A lysine on a helix of the target, a Dabb family protein from Clostridioides mangenotii, plays a double role at the site considered here: it pairs with an aspartate of the starting nanobody while nonpolar binder residues lie against it. All structures and binding effects below come from computation and may be mistaken.

The target sequence is: MLSVNINARGGTMVRHVVFWNFDEKASTEEKFISSKKIKVDLENLGKIVNGVIEIKVSINPLSSSNVDIMLDSLFESEEDLINYQNHPEHKKIGEYVKSLMCSRKCFDSKE

The starting nanobody is: QVQLVETGGGLVQPGGSLRLSCTASGFTFRFYDMNWVRQAPGKGLEWLSLINGFRGYTSYADSVKGRFTISRDNAKNTLYLQMNSLQPDDTAVYFCARGILALFLYGVSGLDHWGQGTQVTVSS

In silico complex, binder last:
């Protein structure tokens, strides 16, 4: 049997990683202000939604990066990830992000 | 030093249109979400709409969606509200308000500076 991480509810923890790029016409100021807003809103939402173990939004990529923003998050279960994504406040944040970005890549994994 | 000054209020007949303006000073206008809020006689504050300063993302309260249009001109530091199909229950003081920087909140709790308001009266 492969090693499996089990939380207190008996579910397998999941990691959710998302990368975004801004529209190519975004100014330095737009990227800076918008990145901070996205970081604050997503991390604060993670503090009030059940089943979120951690959320970190990274907004200061090195020049070796080919993406502008990274979300790195850990959930107690896949169901908790789905509940987070379906939260009304998450949907509002998502509409805002979609208005600013030209690409999104996502990697979800069992822990 | 943050100042927001609304103009364009007045008396209008039912079914009419009115355009409000809000001139902003004392801050970098394009960085901030800008909002319209109204207060009808004897009522609480009602958030109406916001517009983002970079891409112009907009959101509207259901009560005004389809009738009101928010817009902005960053070069003129001016926010607008085009109000169409006005009815007597749109009678209110209309306020221009600035959103808190780096915070994405709808409603009045996310507003840190307000104008003095302009009266709109819809009456036959």

Numbering runs sequentially along each chain, without an antibody scheme, making this lysine the target's K37. Each candidate is made from, and compared with, the working design, the best so far.

The first candidate combines R55K in CDR2 with Y106F in CDR3. R55 forms salt bridges with target D23 and E30 and touches L100, while Y106 rests on target K92. Predicted binding is much weaker. No reliable pose emerges; lysine may fail to reproduce arginine's broad hydrogen-bonding geometry, although the lost tyrosine hydroxyl could also contribute.

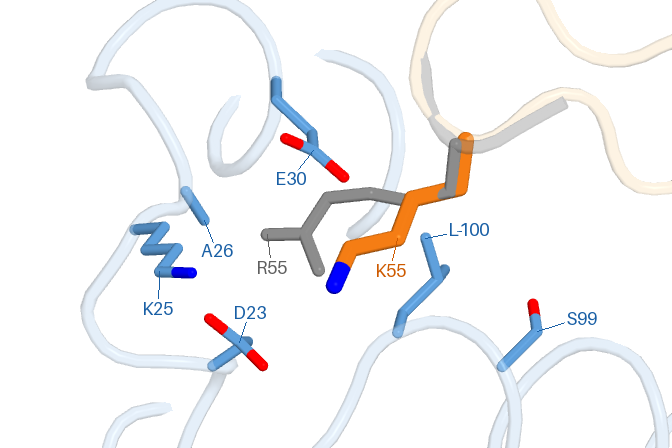
R55K near target D23, E30 and L100, with the old side chain gray, the new one orange and target residues blue. In every panel, a dashed line is a polar contact in that particular model; the text counts only contacts that most of the models share.

Next, F54M alters a CDR2 ring lying against target E29, E30 and I33. Alongside it, F104D replaces a CDR3 residue that contacts target K37, D41, I93 and Y96, its backbone hydrogen-bonded to D41. The pair is predicted to be very harmful. The binder cannot be placed with confidence, plausibly because aspartate brings charge to a partly nonpolar surface beside another acid, or because methionine fits poorly.

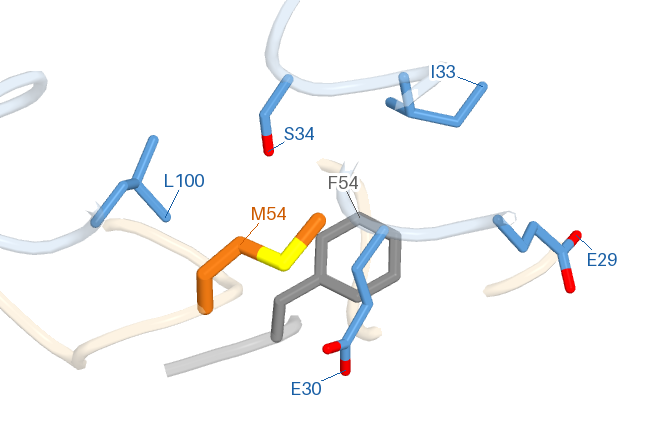
F54M beside target E29, E30 and I33.

R30H and L103K change residues that only graze the target, R30 at E29 and L103 at K37, V40 and D41. Predicted binding is essentially unchanged, and neither is kept. H30 has no lasting contact and K103 merely brushes target K37 and D41, suggesting that both positions are peripheral.

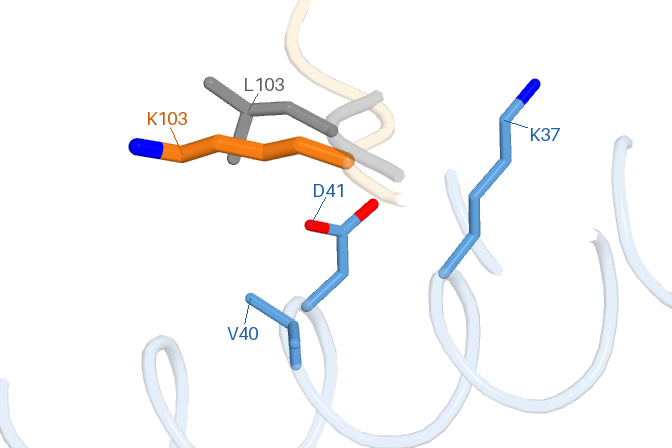
L103K near target K37, V40 and D41.

A102G removes a methyl group resting on target K36 and K37, while L103V shortens its lightly engaged neighbour. The mutations are predicted to be harmless but bring no gain, so the working design stands. Both new residues only skim the target, and binder F54 loses its packing against target E29; these contacts apparently contribute little.

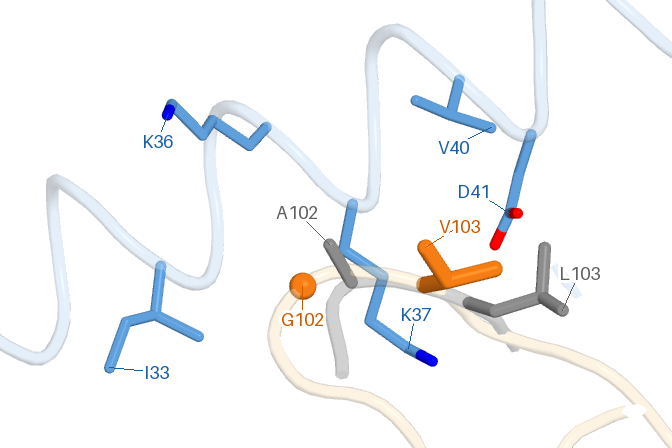
A102G and L103V with target K36, K37, V40 and D41.

Y106G deletes the ring that lies on target K92. Predicted binding stays about level, and the candidate is set aside. Glycine makes no steady contact, while binder N52 now meets target Y96. The ring seems dispensable, or its loss is offset.

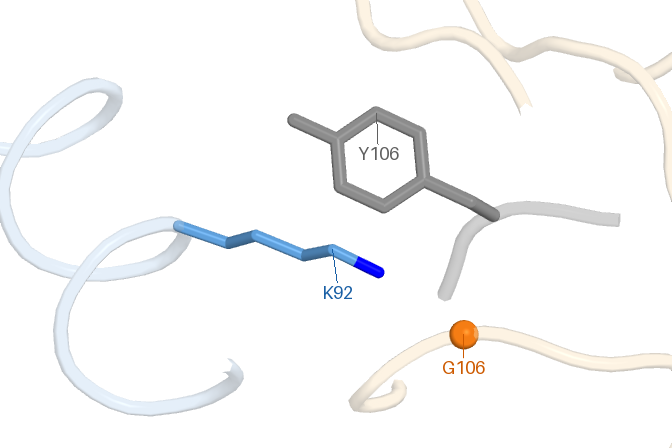
Y106G beside target K92.

Within CDR2, F54L changes the ring on target E29, E30 and I33, and Y57R the ring on target S99. This candidate has far weaker predicted binding. Without a dependable pose, poorer packing by leucine cannot be distinguished from a misplaced arginine charge.

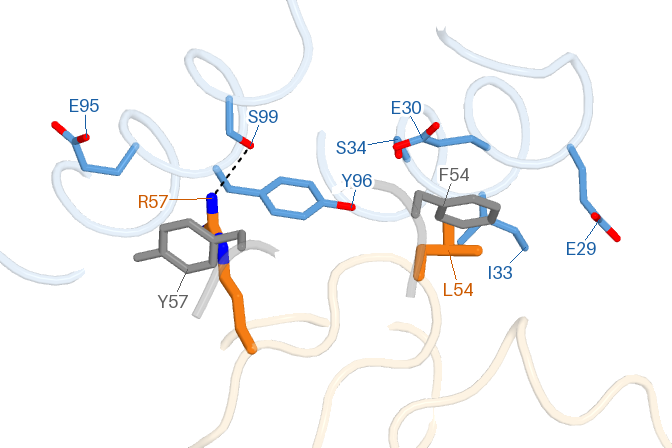
F54L and Y57R among target E29, E30, I33, Y96 and S99.

Y57F takes only the hydroxyl from the tyrosine touching target S99. Predicted binding is stronger, and this becomes the working design. The ring now lies against target E95 and Y96, where it may settle more easily without a polar group to satisfy. The gain comes despite binder R55 approaching the like charge of target K25.

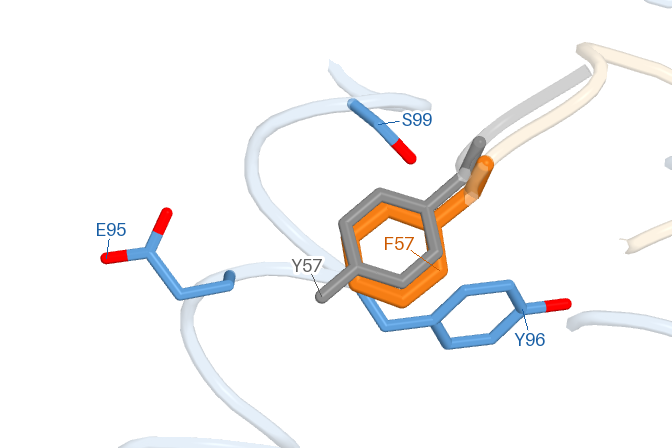
Y57F with target E95, Y96 and S99.

F104R and Y106K put positive charges in place of CDR3 rings, the former on target K37, D41 and Y96, the latter on target K92. The combination is predicted to be harmful. R104 only grazes target E89, and K106 finds no steady partner. Binder L103 takes over the backbone hydrogen bond to target D41 and binder N52 reaches target Y96, but this apparently does not repay the lost nonpolar packing.

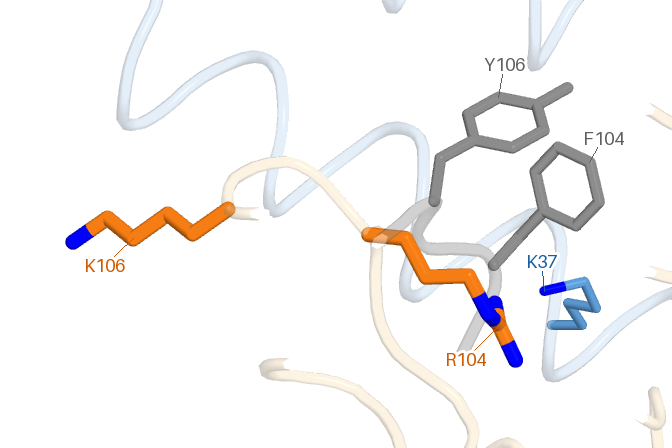
F104R and Y106K near target K37, with the old binder overlaid on the new pose.

D33Q neutralizes the CDR1 aspartate paired with target K37, and Y106W enlarges the ring on target K92. Much weaker binding is predicted. No trustworthy pose results; losing the salt bridge is a likely cause, though tryptophan's bulk cannot be excluded.

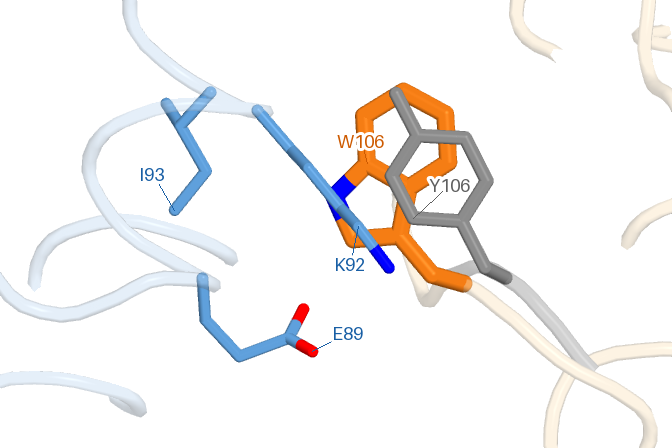
Y106W near target E89, K92 and I93.

F54S and F57R make both CDR2 phenylalanines polar, one facing target E29, E30 and I33, the other target E95 and Y96. Predicted binding is far weaker. The binder's placement is uncertain, but the result is consistent with a need for nonpolar surface at one or both positions.

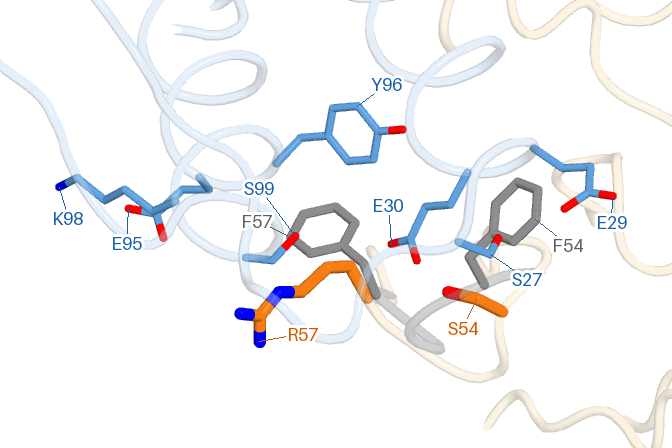
F54S and F57R overlaid on the earlier design's pose, near target E29, E30, E95 and Y96.

In CDR1, F31L replaces the ring on target E29 and I33, while D33I replaces the partner of target K37. Together they are predicted to be highly harmful. No convincing complex forms in the model. Isoleucine cannot pair with lysine, which may explain the loss, although F31L could share responsibility.

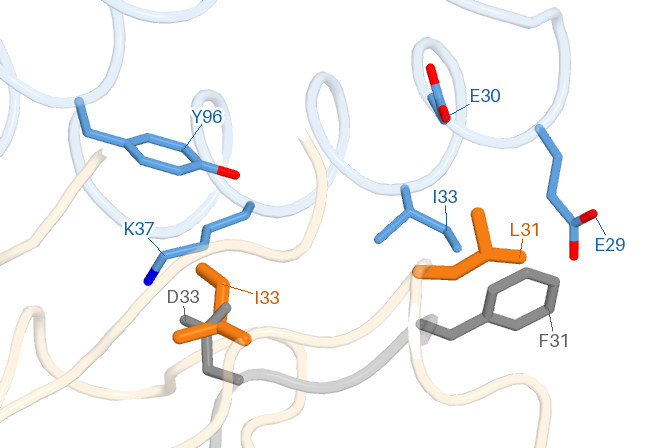
F31L and D33I with target E29, I33 and K37.

D33P alone changes the aspartate that bridges to target K37. Predicted binding becomes much weaker, with no reliable pose. This isolates the position, and the poor showing of every candidate lacking D33 suggests that its charge matters, though proline may also distort the backbone.

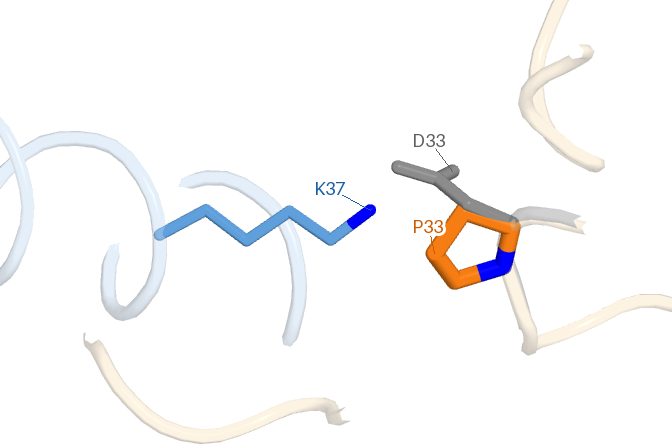
D33P near target K37, with the variant overlaid on the earlier design's pose.

A102F enlarges an alanine that, in the working design, only brushes target I33, K36, K37 and V40. The mutation is predicted to be helpful and is carried forward. The ring settles against target F32, I33 and K36, while binder R55 gains packing on target D23 and leaves target K25. Phenylalanine probably covers nonpolar surface that neither alanine nor glycine can fill.

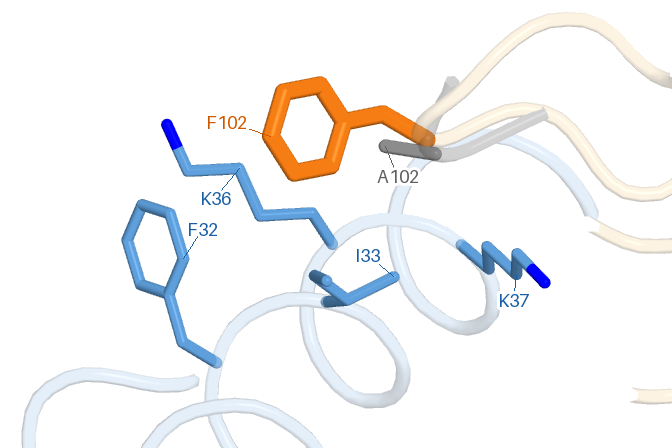
A102F among target F32, I33, K36 and K37.

N52D adds a charge where the binder lightly touches target K37 and Y96, and L103V trims the leucine skimming target K37, V40 and D41. Stronger binding is predicted, so both enter the working design. D52 only grazes target Y96, V103 only grazes target K37, and binder R55 loses its packing on target D23, so the contacts do not explain the gain. Longer-range attraction between D52 and the target's lysine is possible, but neither mutation is tested alone.

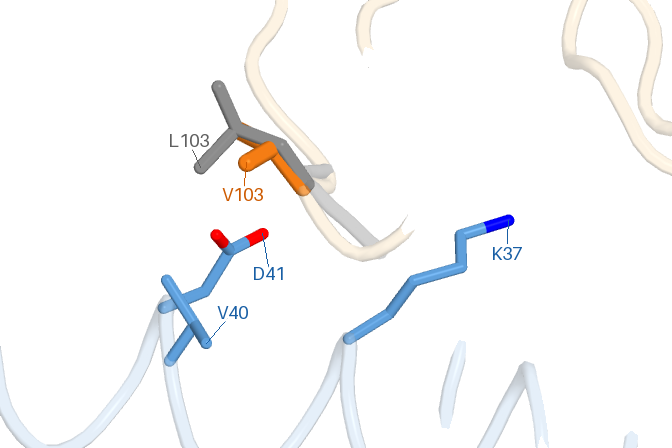
L103V beside target K37, V40 and D41.

F54L and R55L place leucines at adjacent positions. F54 covers target E29, E30 and I33, while R55 pairs with target D23 and E30 and hydrogen-bonds to the backbone of target S99. The change is predicted to be severely harmful. No pose is dependable, but leucine offers neither a flat ring nor a charge, and either deficit could matter.

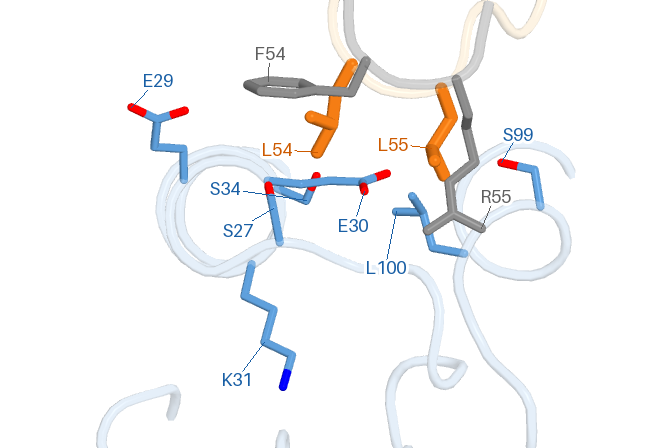
F54L and R55L overlaid on the earlier design's pose, near target E29, E30, S99 and L100.

F31S and F54R exchange the rings sharing target E29 and I33 for polar side chains. Predicted binding is again far weaker. The complex is too uncertain to read, but any attraction between arginine and the nearby glutamates seems insufficient to replace nonpolar cover over target I33.

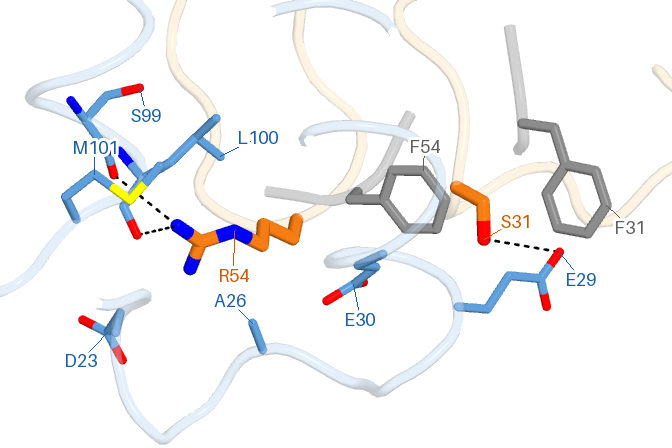
F31S and F54R near target D23, E29, E30 and L100.

F104M substitutes a flexible nonpolar chain for the ring on target K37, D41, I93 and Y96, while Y106G removes the ring on target K92. Predicted binding is stronger, and both are kept. M104 lies against target K92, I93 and Y96, and binder S59 also reaches K92. The backbones of binder M104 and L105 hydrogen-bond to target D41, and that of G106 to target E89. Since Y106G alone makes little difference in an earlier background, the loop may need both changes to reseat, although methionine could suffice.

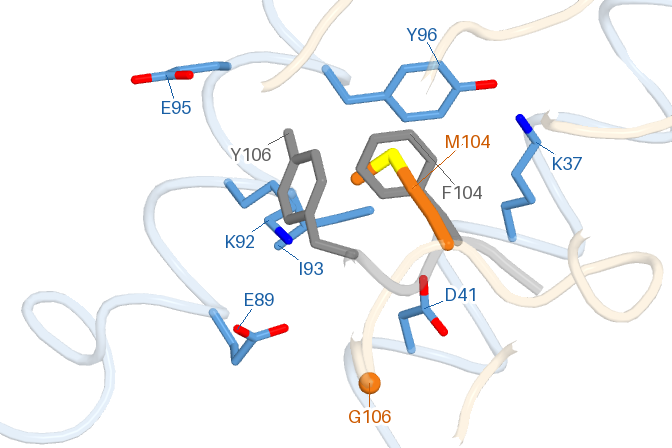
F104M and Y106G among target D41, E89, K92, I93 and Y96.

This last candidate is the best overall. It carries N52D, Y57F, A102F, L103V, F104M and Y106G, and has a confidently modelled interface and much stronger predicted binding than the start.

Its sequence is: QVQLVETGGGLVQPGGSLRLSCTASGFTFRFYDMNWVRQAPGKGLEWLSLIDGFRGFTSYADSVKGRFTISRDNAKNTLYLQMNSLQPDDTAVYFCARGILFVMLGGVSGLDHWGQGTQVTVSS

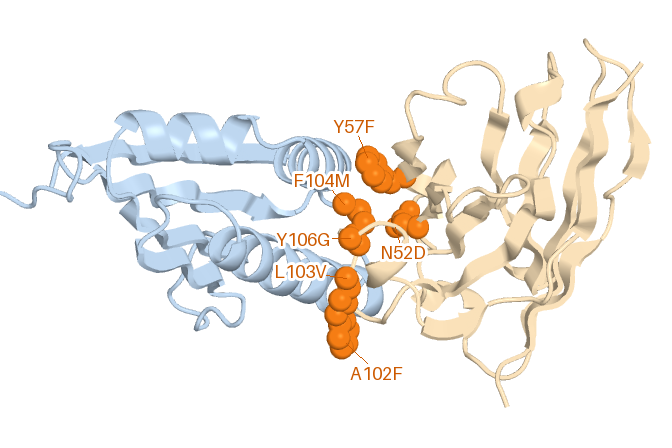
The final complex, with the target pale blue, the binder pale orange and side chains that differ from the start as orange spheres.

Against this target, the predictions favor nonpolar cover over two helical patches, flanked by matched charges. Around target I33, they favor phenylalanines at binder positions 31, 54 and 102, although only the last is tested by itself. Around target I93 and Y96, they favor F57 and a nonpolar residue at 104, best as methionine alongside L105 and G106, with the CDR3 backbone bonded to target D41 and E89. Binder D33 is best kept opposite target K37, and binder R55 opposite target D23 and E30, though the evidence for arginine comes only from paired mutations. Binder positions 30 and 103 appear tolerant, and D52 with V103 is favored as a pair. The predictions argue against removing either anchoring charge, giving up the rings at 31 and 54, or placing charged side chains at 57 and 104.